**Computed Variants of a Nanobody Binder to a Photobacterium Gamma-Glutamylcyclotransferase Family Protein**

The target is a gamma-glutamylcyclotransferase family protein from Photobacterium.

Target sequence: MLLAVHTRVFVYGSLRRGQSNHGLLCRAHYLGECRLAGYAMYDLGPYPAAIQQPGSEGVLFGEVYDVDANTFRELDILEGLGEEYCREQVATPFGLAWIYLYLQPLDRALLIPQGDWLSRSSL

Starting nanobody sequence: QVQLQESGGGLVQAGGSLRLSCAASGNNGRIDSTGWYRQAPGKEREFVAGITDDMLAYADSVKGRFTISRDNAKNTVYLQMNSLKPEDTAVYYCAALVMSLKRDYWGQGTQVTVSS

Folding the sequences together gives this model.
């Protein structure tokens, strides 16, 4: 039996629950939280940037949602696909998911060492 | 190709336990994620539990009752289902993700029926 194709997205910044763009996921099905190894998160101010760093000890904390085609298209628009962010596929315990990765320079951005956007301002 | 064989389903009374097995065989690339999904009559297939090298995940409805584990030597992933409820009645499927092929491989499913 062929499974119906589901689009899963891993979100780690403004799309997370309680964050400014979460409303774009209003029809999405929340699957859970997970961490991705080999990534680094940087603070851009209004939102984060994640980049892949294979072999590093860095982790990226986020949430996985099952989204329909319309929602996925709107996420691509929000993320400026092909200009500000690209997307790649990653393995999660929920299966294959898309992640948006930052394409622009990070020379002035500060690392968020725990890789968790929601705890970035804990002083 | 990865081939998956589920086993361990059956009829059980509410409050009982079952252990499902998902044995993987074949000569395709490394399995990066294995998960259990279920589909009750008239409902869409839903995620139950999953495992990678780094972590485990569970659907909220099964947390504390179900445990996923794997035996790498046998290429087998298990789902221990305790404290079963009638709403757990479904066909249970395992799926294996091979990232080098960006493909999911699915088993044929095993029926779990929980009587009240």
């Amino acid at each position: 039996m062929l499974l119906a194709v589901h689009t899963r997205v891993f979100v780690y910044g403004s799309l997370r629950r309680g964050q400014s763009n979460h409303g774009l996921l209003c029809r999405a099905h929340y699957l859970g939280e997970c961490r991705l190894a080999g990534y680094a998160m940087y603070d851009l101010g209004p939102y984060p940037a994640a980049i892949q760093q294979p072999g590093s000890e860095g982790v990226l904390f986020g949430e996985v949602y099952d989204v329909d085609a319309n929602t996925f298209r709107e996420l691509d628009i929000l993320e400026g696909l092909g200009e500000e962010y690209c997307r790649e596929q990653v393995a999660t315990p929920f299966g294959l998911a898309w992640i948006y990765l930052y394409l622009q320079p990070l020379d002035r951005a500060l690392l968020i060492p725990q890789g968790d956007w929601l705890s970035r301002s804990s002083l | 190709q990865v081939q998956l064989q589920e086993s361990g389903g059956g009829l059980v009374q509410a409050g009982g336990s079952l252990r499902l097995s998902c044995a993987a065989s074949g000569n395709n690339g490394r399995i990066d994620s294995t998960g259990w999904y279920r589909q009750a009559p008239g409902k869409e297939r839903e995620f139950v539990a999953g495992i990678t090298d780094d972590m485990l995940a569970y659907a909220d409805s099964v947390k504390g009752r179900f445990t996923i584990s794997r035996d790498n030597a046998k290429n087998t992933v298990y789902l221990q289902m305790n404290s079963l409820k009638p709403e757990d009645t479904a066909v249970y499927y395992c799926a294996a993700l091979v990232m080098s092929l960006k493909r999911d491989y699915w088993g044929q499913g095993t029926q779990v029926t929980v009587s009240s």

No laboratory measurements inform this document: the structures and the binding effects are all computational predictions. Residues are numbered sequentially along each chain.

1. The first variant makes a single swap in the nanobody's second CDR loop, I to V at position 51. Predicted annotation for I to V at position 51: affinity-neutral. In the starting design, which serves as the first reference, I51 only grazes P93 of the target, and V51 does the same. The swap trims a little bulk from a greasy side chain and leaves its character intact. With so little contact to gain or lose, a flat result is plausible. The reference keeps I51.

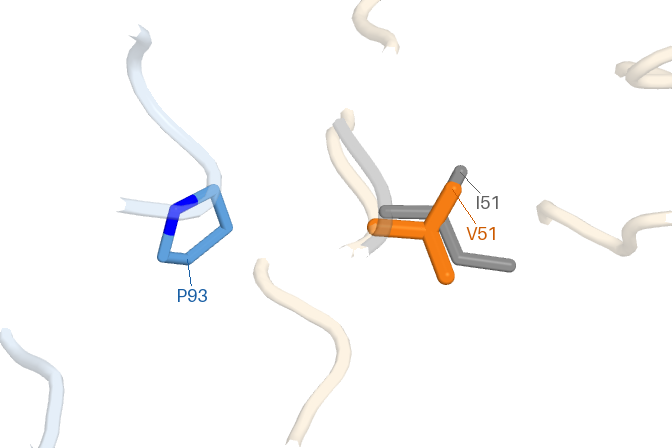
Close-up of I to V at position 51, with the old side chain in gray, the new one in orange and target residue P93 in blue. Throughout, dashed lines are the polar contacts of just the one model drawn; the text counts only contacts that most of the models share.

2. The next variant swaps K to V at position 102, in the third CDR loop. Here is the predicted call for K to V at position 102: binding is up, by a plain margin. K102 has only marginal contact with the target's Q89 and L96, whereas V102 packs against L96. The backbone of D54, in the second CDR loop, also gains a modelled hydrogen bond to the target's R35. A likely reason for the gain is that a compact hydrophobic side chain suits the greasy surface of L96 better than a long, charged one. V102 enters the reference.

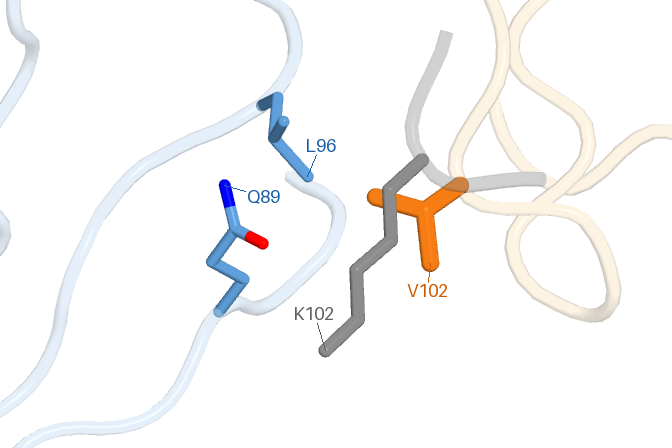
Close-up of K to V at position 102, with target residues Q89 and L96.

3. This variant swaps S to T at position 33, in the first CDR loop. Expected effect on affinity, S to T at position 33: none of note. The side chain of S33 hydrogen-bonds to the backbone of the target's T92. T33 retains that bond and adds packing against P93, while the binder's D104 comes to rest against the target's L3. Threonine carries the same hydroxyl as serine plus one methyl group, which probably explains why the bond survives and the packing grows. The contacts do not show why this extra packing brings no predicted benefit. The reference keeps S33.

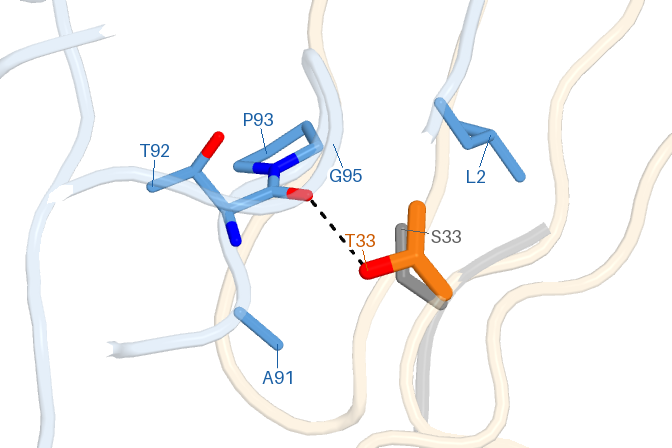
Close-up of S to T at position 33, with target residues L2, A91, T92, P93 and G95.

4. Here the swap is M to V at position 99, in the third CDR loop. In terms of predicted binding, M to V at position 99 is a large step backward from the reference. M99 lies against four target residues, Q89, V90, A91 and L96. For V99 the model offers no pose that can be trusted, so its contacts cannot be read. Valine is shorter than methionine, and a plausible inference is that it cannot fill the same hydrophobic space. M99 stays.

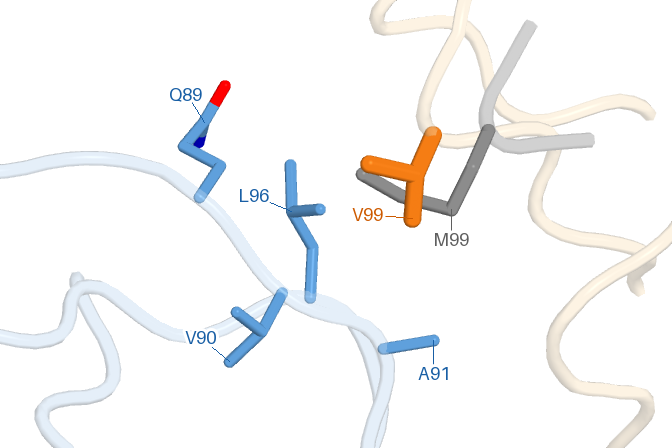
Close-up of M to V at position 99, with target residues Q89, V90, A91 and L96.

5. Two swaps arrive together in the second CDR loop: T to R at position 52 and D to R at position 54. Predicted annotation for the pair: strongly affinity-reducing. In the reference, T52 packs against T92 and P93 of the target, and the backbone of D54 hydrogen-bonds to the target's R35. With both arginines in place, the predicted complex is no longer reliable at either position. Bringing two positive charges near R35, itself positive, probably creates repulsion. Because the swaps are tested only as a pair, the damage cannot be assigned to one of them. T52 and D54 stay.

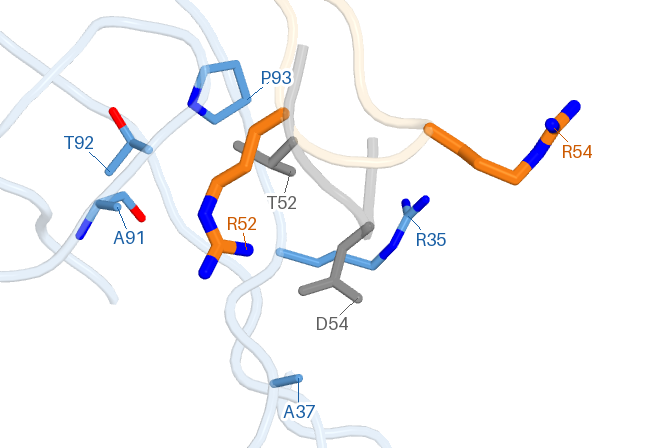
Close-up of T to R at position 52 and D to R at position 54, with target residues R35, A37, A91, T92 and P93.

6. The swap is M to Q at position 55, in the second CDR loop. Here is the predicted call for M to Q at position 55: binding is up, again plainly. M55 packs against C34, R35 and P93 of the target. Q55 packs only against R35, but its side chain also hydrogen-bonds to the backbone of that residue. Elsewhere, D104 forms a salt bridge with the target's R8, while F47 loses its packing on P93 and the D54 backbone loses its bond to R35. The gain may reflect a polar side chain meeting a polar backbone where methionine could offer only packing. Q55 enters the reference.

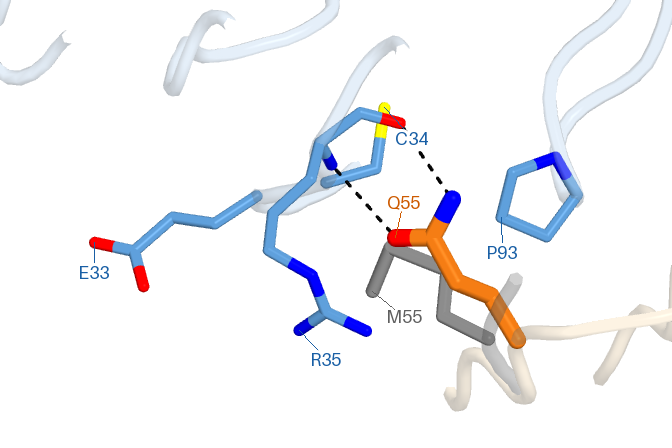
Close-up of M to Q at position 55, with target residues E33, C34, R35 and P93.

7. This variant combines D to F at position 32, in the first CDR loop, with Q to T at position 55, in the second. Expected effect on affinity, the two swaps together: detrimental, and severely so. D32 has only a slight contact with the target's A91, while Q55 holds R35 through a hydrogen bond to its backbone and through packing. Neither F32 nor T55 is placed with confidence. Threonine is shorter than glutamine and may not reach R35 as well, but the pair alone cannot show which swap does the harm. D32 and Q55 both stay.

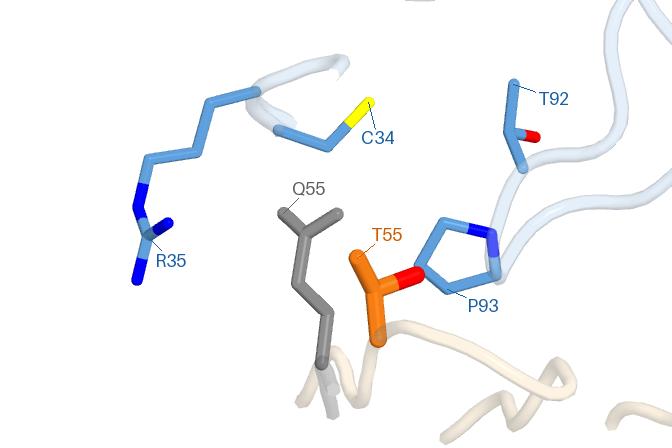
Close-up of Q to T at position 55, with target residues C34, R35, T92 and P93.

8. Now D to F at position 32 is tried by itself. In terms of predicted binding, D to F at position 32 is a large step backward from the reference. This swap is therefore enough to cause a collapse of the kind seen in the previous variant, and the effect of T55 remains unresolved. D32 barely meets A91, so lost contact is a poor explanation. Replacing a small acidic side chain with a bulky aromatic one may disturb the loop or crowd the interface, but without a dependable pose this is only a guess. D32 stays.

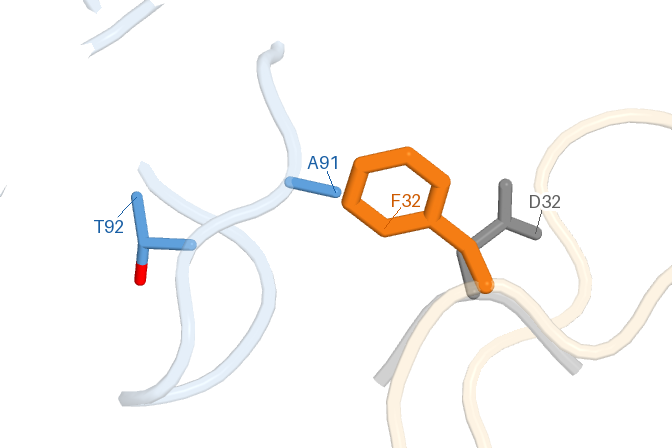
Close-up of D to F at position 32, with target residues A91 and T92.

9. Two swaps are made together: S to T at position 33, in the first CDR loop, and T to L at position 52, in the second. Predicted annotation for the pair: affinity-enhancing, by a plain margin. T33 preserves the side-chain hydrogen bond to the backbone of T92 and adds packing on P93. T52 packs only on P93, whereas L52 reaches A91, T92 and P93. Q55 also gains packing on P93, and the salt bridge between D104 and R8 disappears. Leucine's larger hydrophobic surface probably helps here. S to T was neutral alone in an earlier reference, which points towards L52, although L52 is never tested by itself. T33 and L52 both enter the reference.

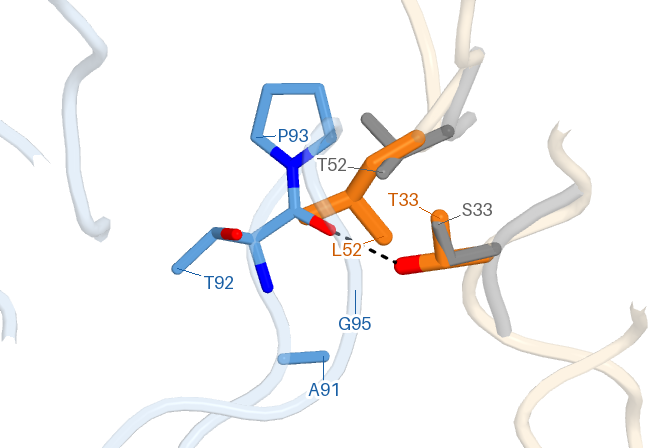
Close-up of S to T at position 33 and T to L at position 52, with target residues A91, T92, P93 and G95.

10. This variant pairs Q to W at position 55, in the second CDR loop, with V to L at position 102, in the third. Here is the predicted call for the pair: binding is sharply down. Q55 hydrogen-bonds to the backbone of R35 and packs on R35 and P93. W55 loses the bond and the P93 contact, packing instead on R35, L36, A37 and V59 of the target. L102 keeps the packing on L96 but loses that on Q89. The large aromatic ring probably forces a different arrangement around position 55, though the two swaps are not separated. Q55 and V102 stay.

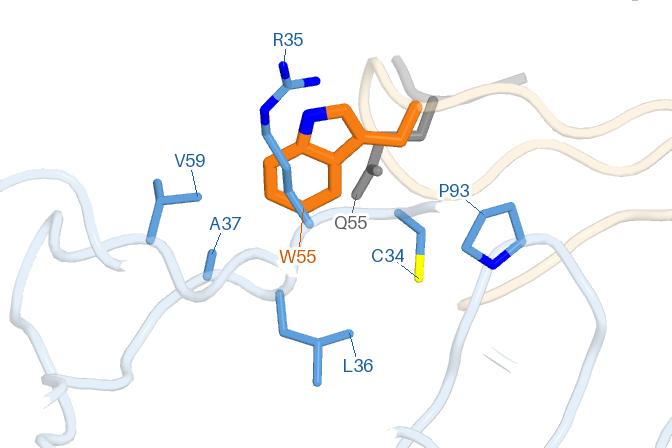
Close-up of Q to W at position 55, with target residues C34, R35, L36, A37, V59 and P93.

11. The swap is G to I at position 50, in the second CDR loop. Expected effect on affinity, G to I at position 50: strongly detrimental. G50 barely meets the target's P93, so the reference has little direct contact to lose here. With I50, however, the model gives no dependable arrangement. Glycine has no side chain, and a branched, bulky replacement may simply not fit. G50 stays.

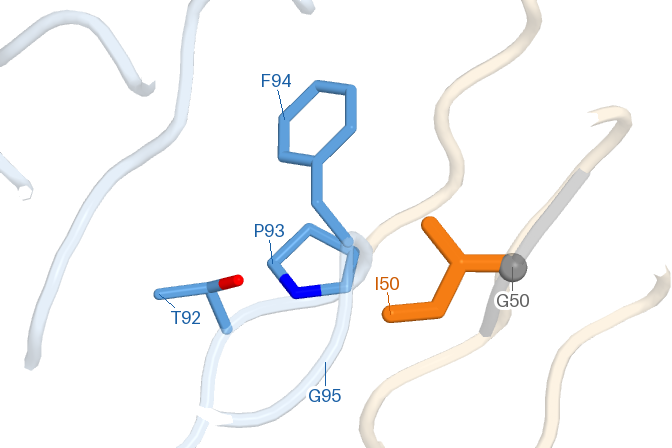
Close-up of G to I at position 50, laid onto the earlier design's pose, with target residues T92, P93, F94 and G95.

12. This variant swaps Q to E at position 55. In terms of predicted binding, Q to E at position 55 is neither a gain nor a loss relative to the reference. E55 retains the hydrogen bond to the backbone of R35 and the packing on R35 and P93, and it adds a salt bridge with R35. In the third CDR loop, M99 gains packing on Q89 while V102 loses its packing on L96. The new attraction between opposite charges may be offset by that loss. The reference keeps Q55.

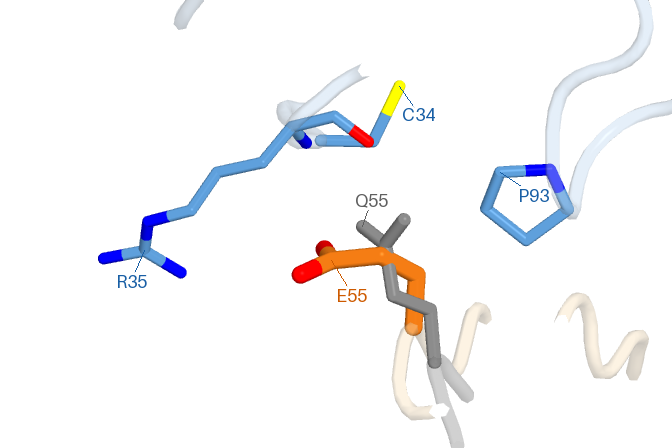
Close-up of Q to E at position 55, with target residues C34, R35 and P93.

13. Two swaps come together: Q to K at position 55, in the second CDR loop, and D to S at position 104, in the third. Predicted annotation for the pair: strongly affinity-reducing. Q55 contributes its hydrogen bond and packing at R35, along with packing on P93, while D104 has no steady target contact in this reference. Neither new residue is placed with confidence. Lysine would set a positive charge beside the positive R35, a likely source of repulsion, but the contribution of S104 is not isolated. Q55 and D104 stay.

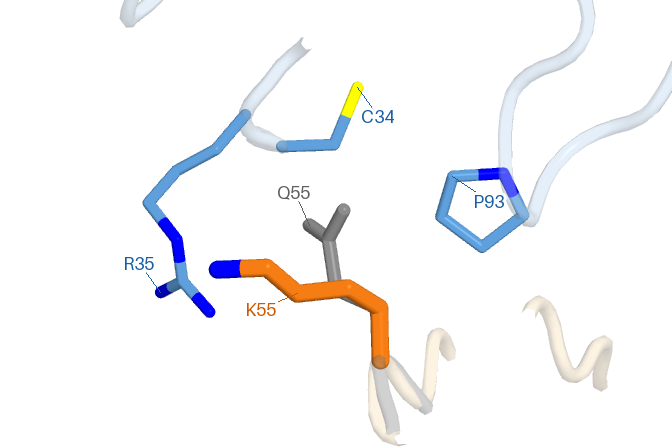
Close-up of Q to K at position 55, laid onto the earlier design's pose, with target residues C34, R35 and P93.

14. Position 50 is revisited with G to D. Here is the predicted call for G to D at position 50: binding is sharply down. Once more, G50 has only a slight contact with P93, and the model cannot settle on a pose for its replacement. Aspartate is polar where isoleucine is greasy, yet both fare badly, so the shared feature, a side chain where glycine has none, is the likelier problem. G50 stays.

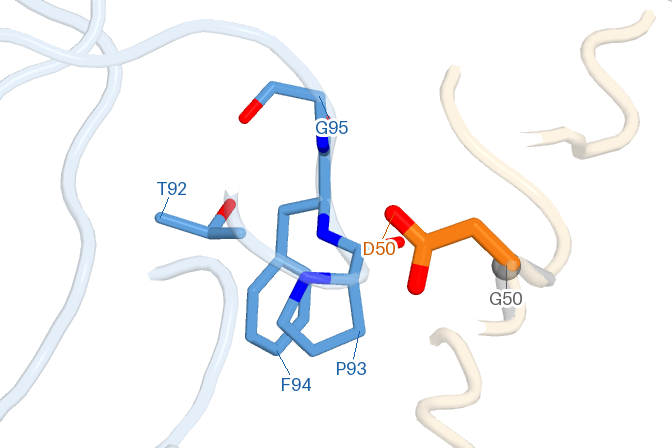
Close-up of G to D at position 50, laid onto the earlier design's pose, with target residues T92, P93, F94 and G95.

15. This variant joins Q to M at position 55, in the second CDR loop, with M to V at position 99, in the third. Expected effect on affinity, the two swaps together: strongly detrimental. M55 packs on C34, R35 and P93 but lacks the hydrogen bond that Q55 makes to the backbone of R35. V99 touches only A91, where M99 also covers V90 and L96. V102 loses its packing on L96, and W106 gains packing on the target's M1. Valine's smaller size probably accounts for the reduced coverage at position 99, and that swap was damaging alone in an earlier reference. The share due to M55 is not separated here. Q55 and M99 stay.

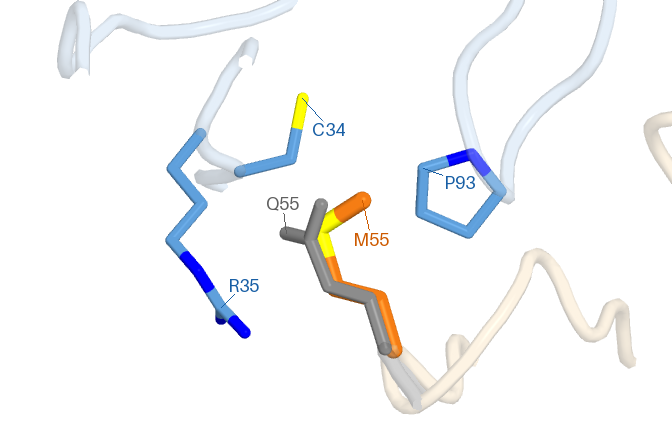
Close-up of Q to M at position 55, with target residues C34, R35 and P93.

16. The swap is G to F at position 50. In terms of predicted binding, G to F at position 50 is a large step backward from the reference. G50 makes only its slight contact with P93, and F50 yields no trustworthy pose. An aromatic ring is a bulky addition at a position that has no side chain, so crowding is again a reasonable inference. G50 stays.

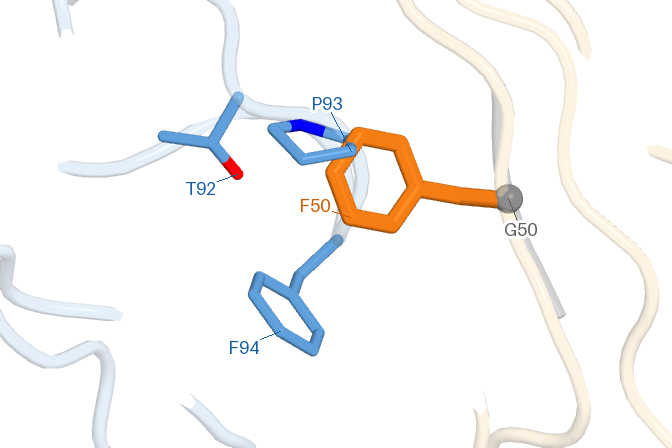
Close-up of G to F at position 50, laid onto the earlier design's pose, with target residues T92, P93 and F94.

The best design overall is the reference reached with T33 and L52. It differs from the starting nanobody by S to T at position 33, T to L at position 52, M to Q at position 55 and K to V at position 102, and it is predicted to bind far better than that starting point.

Final nanobody sequence: QVQLQESGGGLVQAGGSLRLSCAASGNNGRIDTTGWYRQAPGKEREFVAGILDDQLAYADSVKGRFTISRDNAKNTVYLQMNSLKPEDTAVYYCAALVMSLVRDYWGQGTQVTVSS

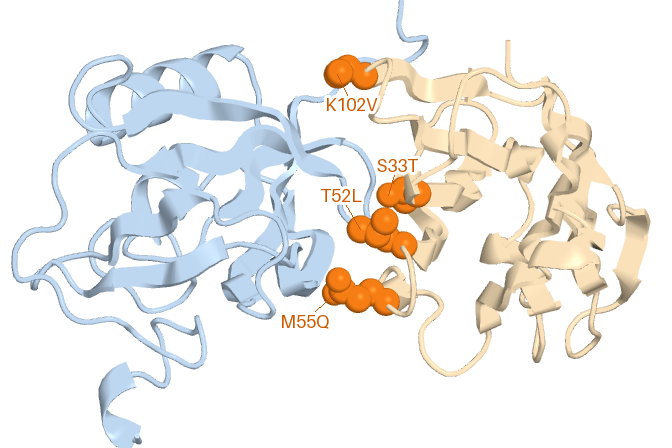
The whole final complex, with the target in pale blue, the binder in pale orange and the side chains that differ from the start shown as orange spheres.

What this target wants from a binder, as far as the predictions go, is a hydrophobic surface with a few well-placed polar contacts. In the third CDR loop, they favor methionine at position 99, packed on V90, A91 and L96; valine does badly there alone and in a pair. At position 102 they favor valine over lysine, next to Q89 and L96, while leucine is tested only beside W55.

In the second CDR loop, position 55 calls for a polar side chain that can hydrogen-bond to the backbone of R35. Glutamine is favored over methionine, and glutamate does equally well. Threonine, tryptophan and lysine appear only in failing pairs, so they are best treated with caution. Leucine at position 52 is promising against A91, T92 and P93, though its gain comes together with T33. Arginines at positions 52 and 54 are a poor prospect as a pair near R35. Position 50 should remain glycine, since greasy, acidic and aromatic replacements all fail. Position 51 accepts isoleucine or valine.

In the first CDR loop, position 33 needs a small hydroxyl side chain to bond with the backbone of T92, and serine or threonine serves. Position 32 should not take phenylalanine. Y37, F47, A57 and L97 also contact the target in the final model, around R8, A91 and the stretch from P93 to L96. None of them is varied here, so keeping them is the cautious choice rather than a tested lesson.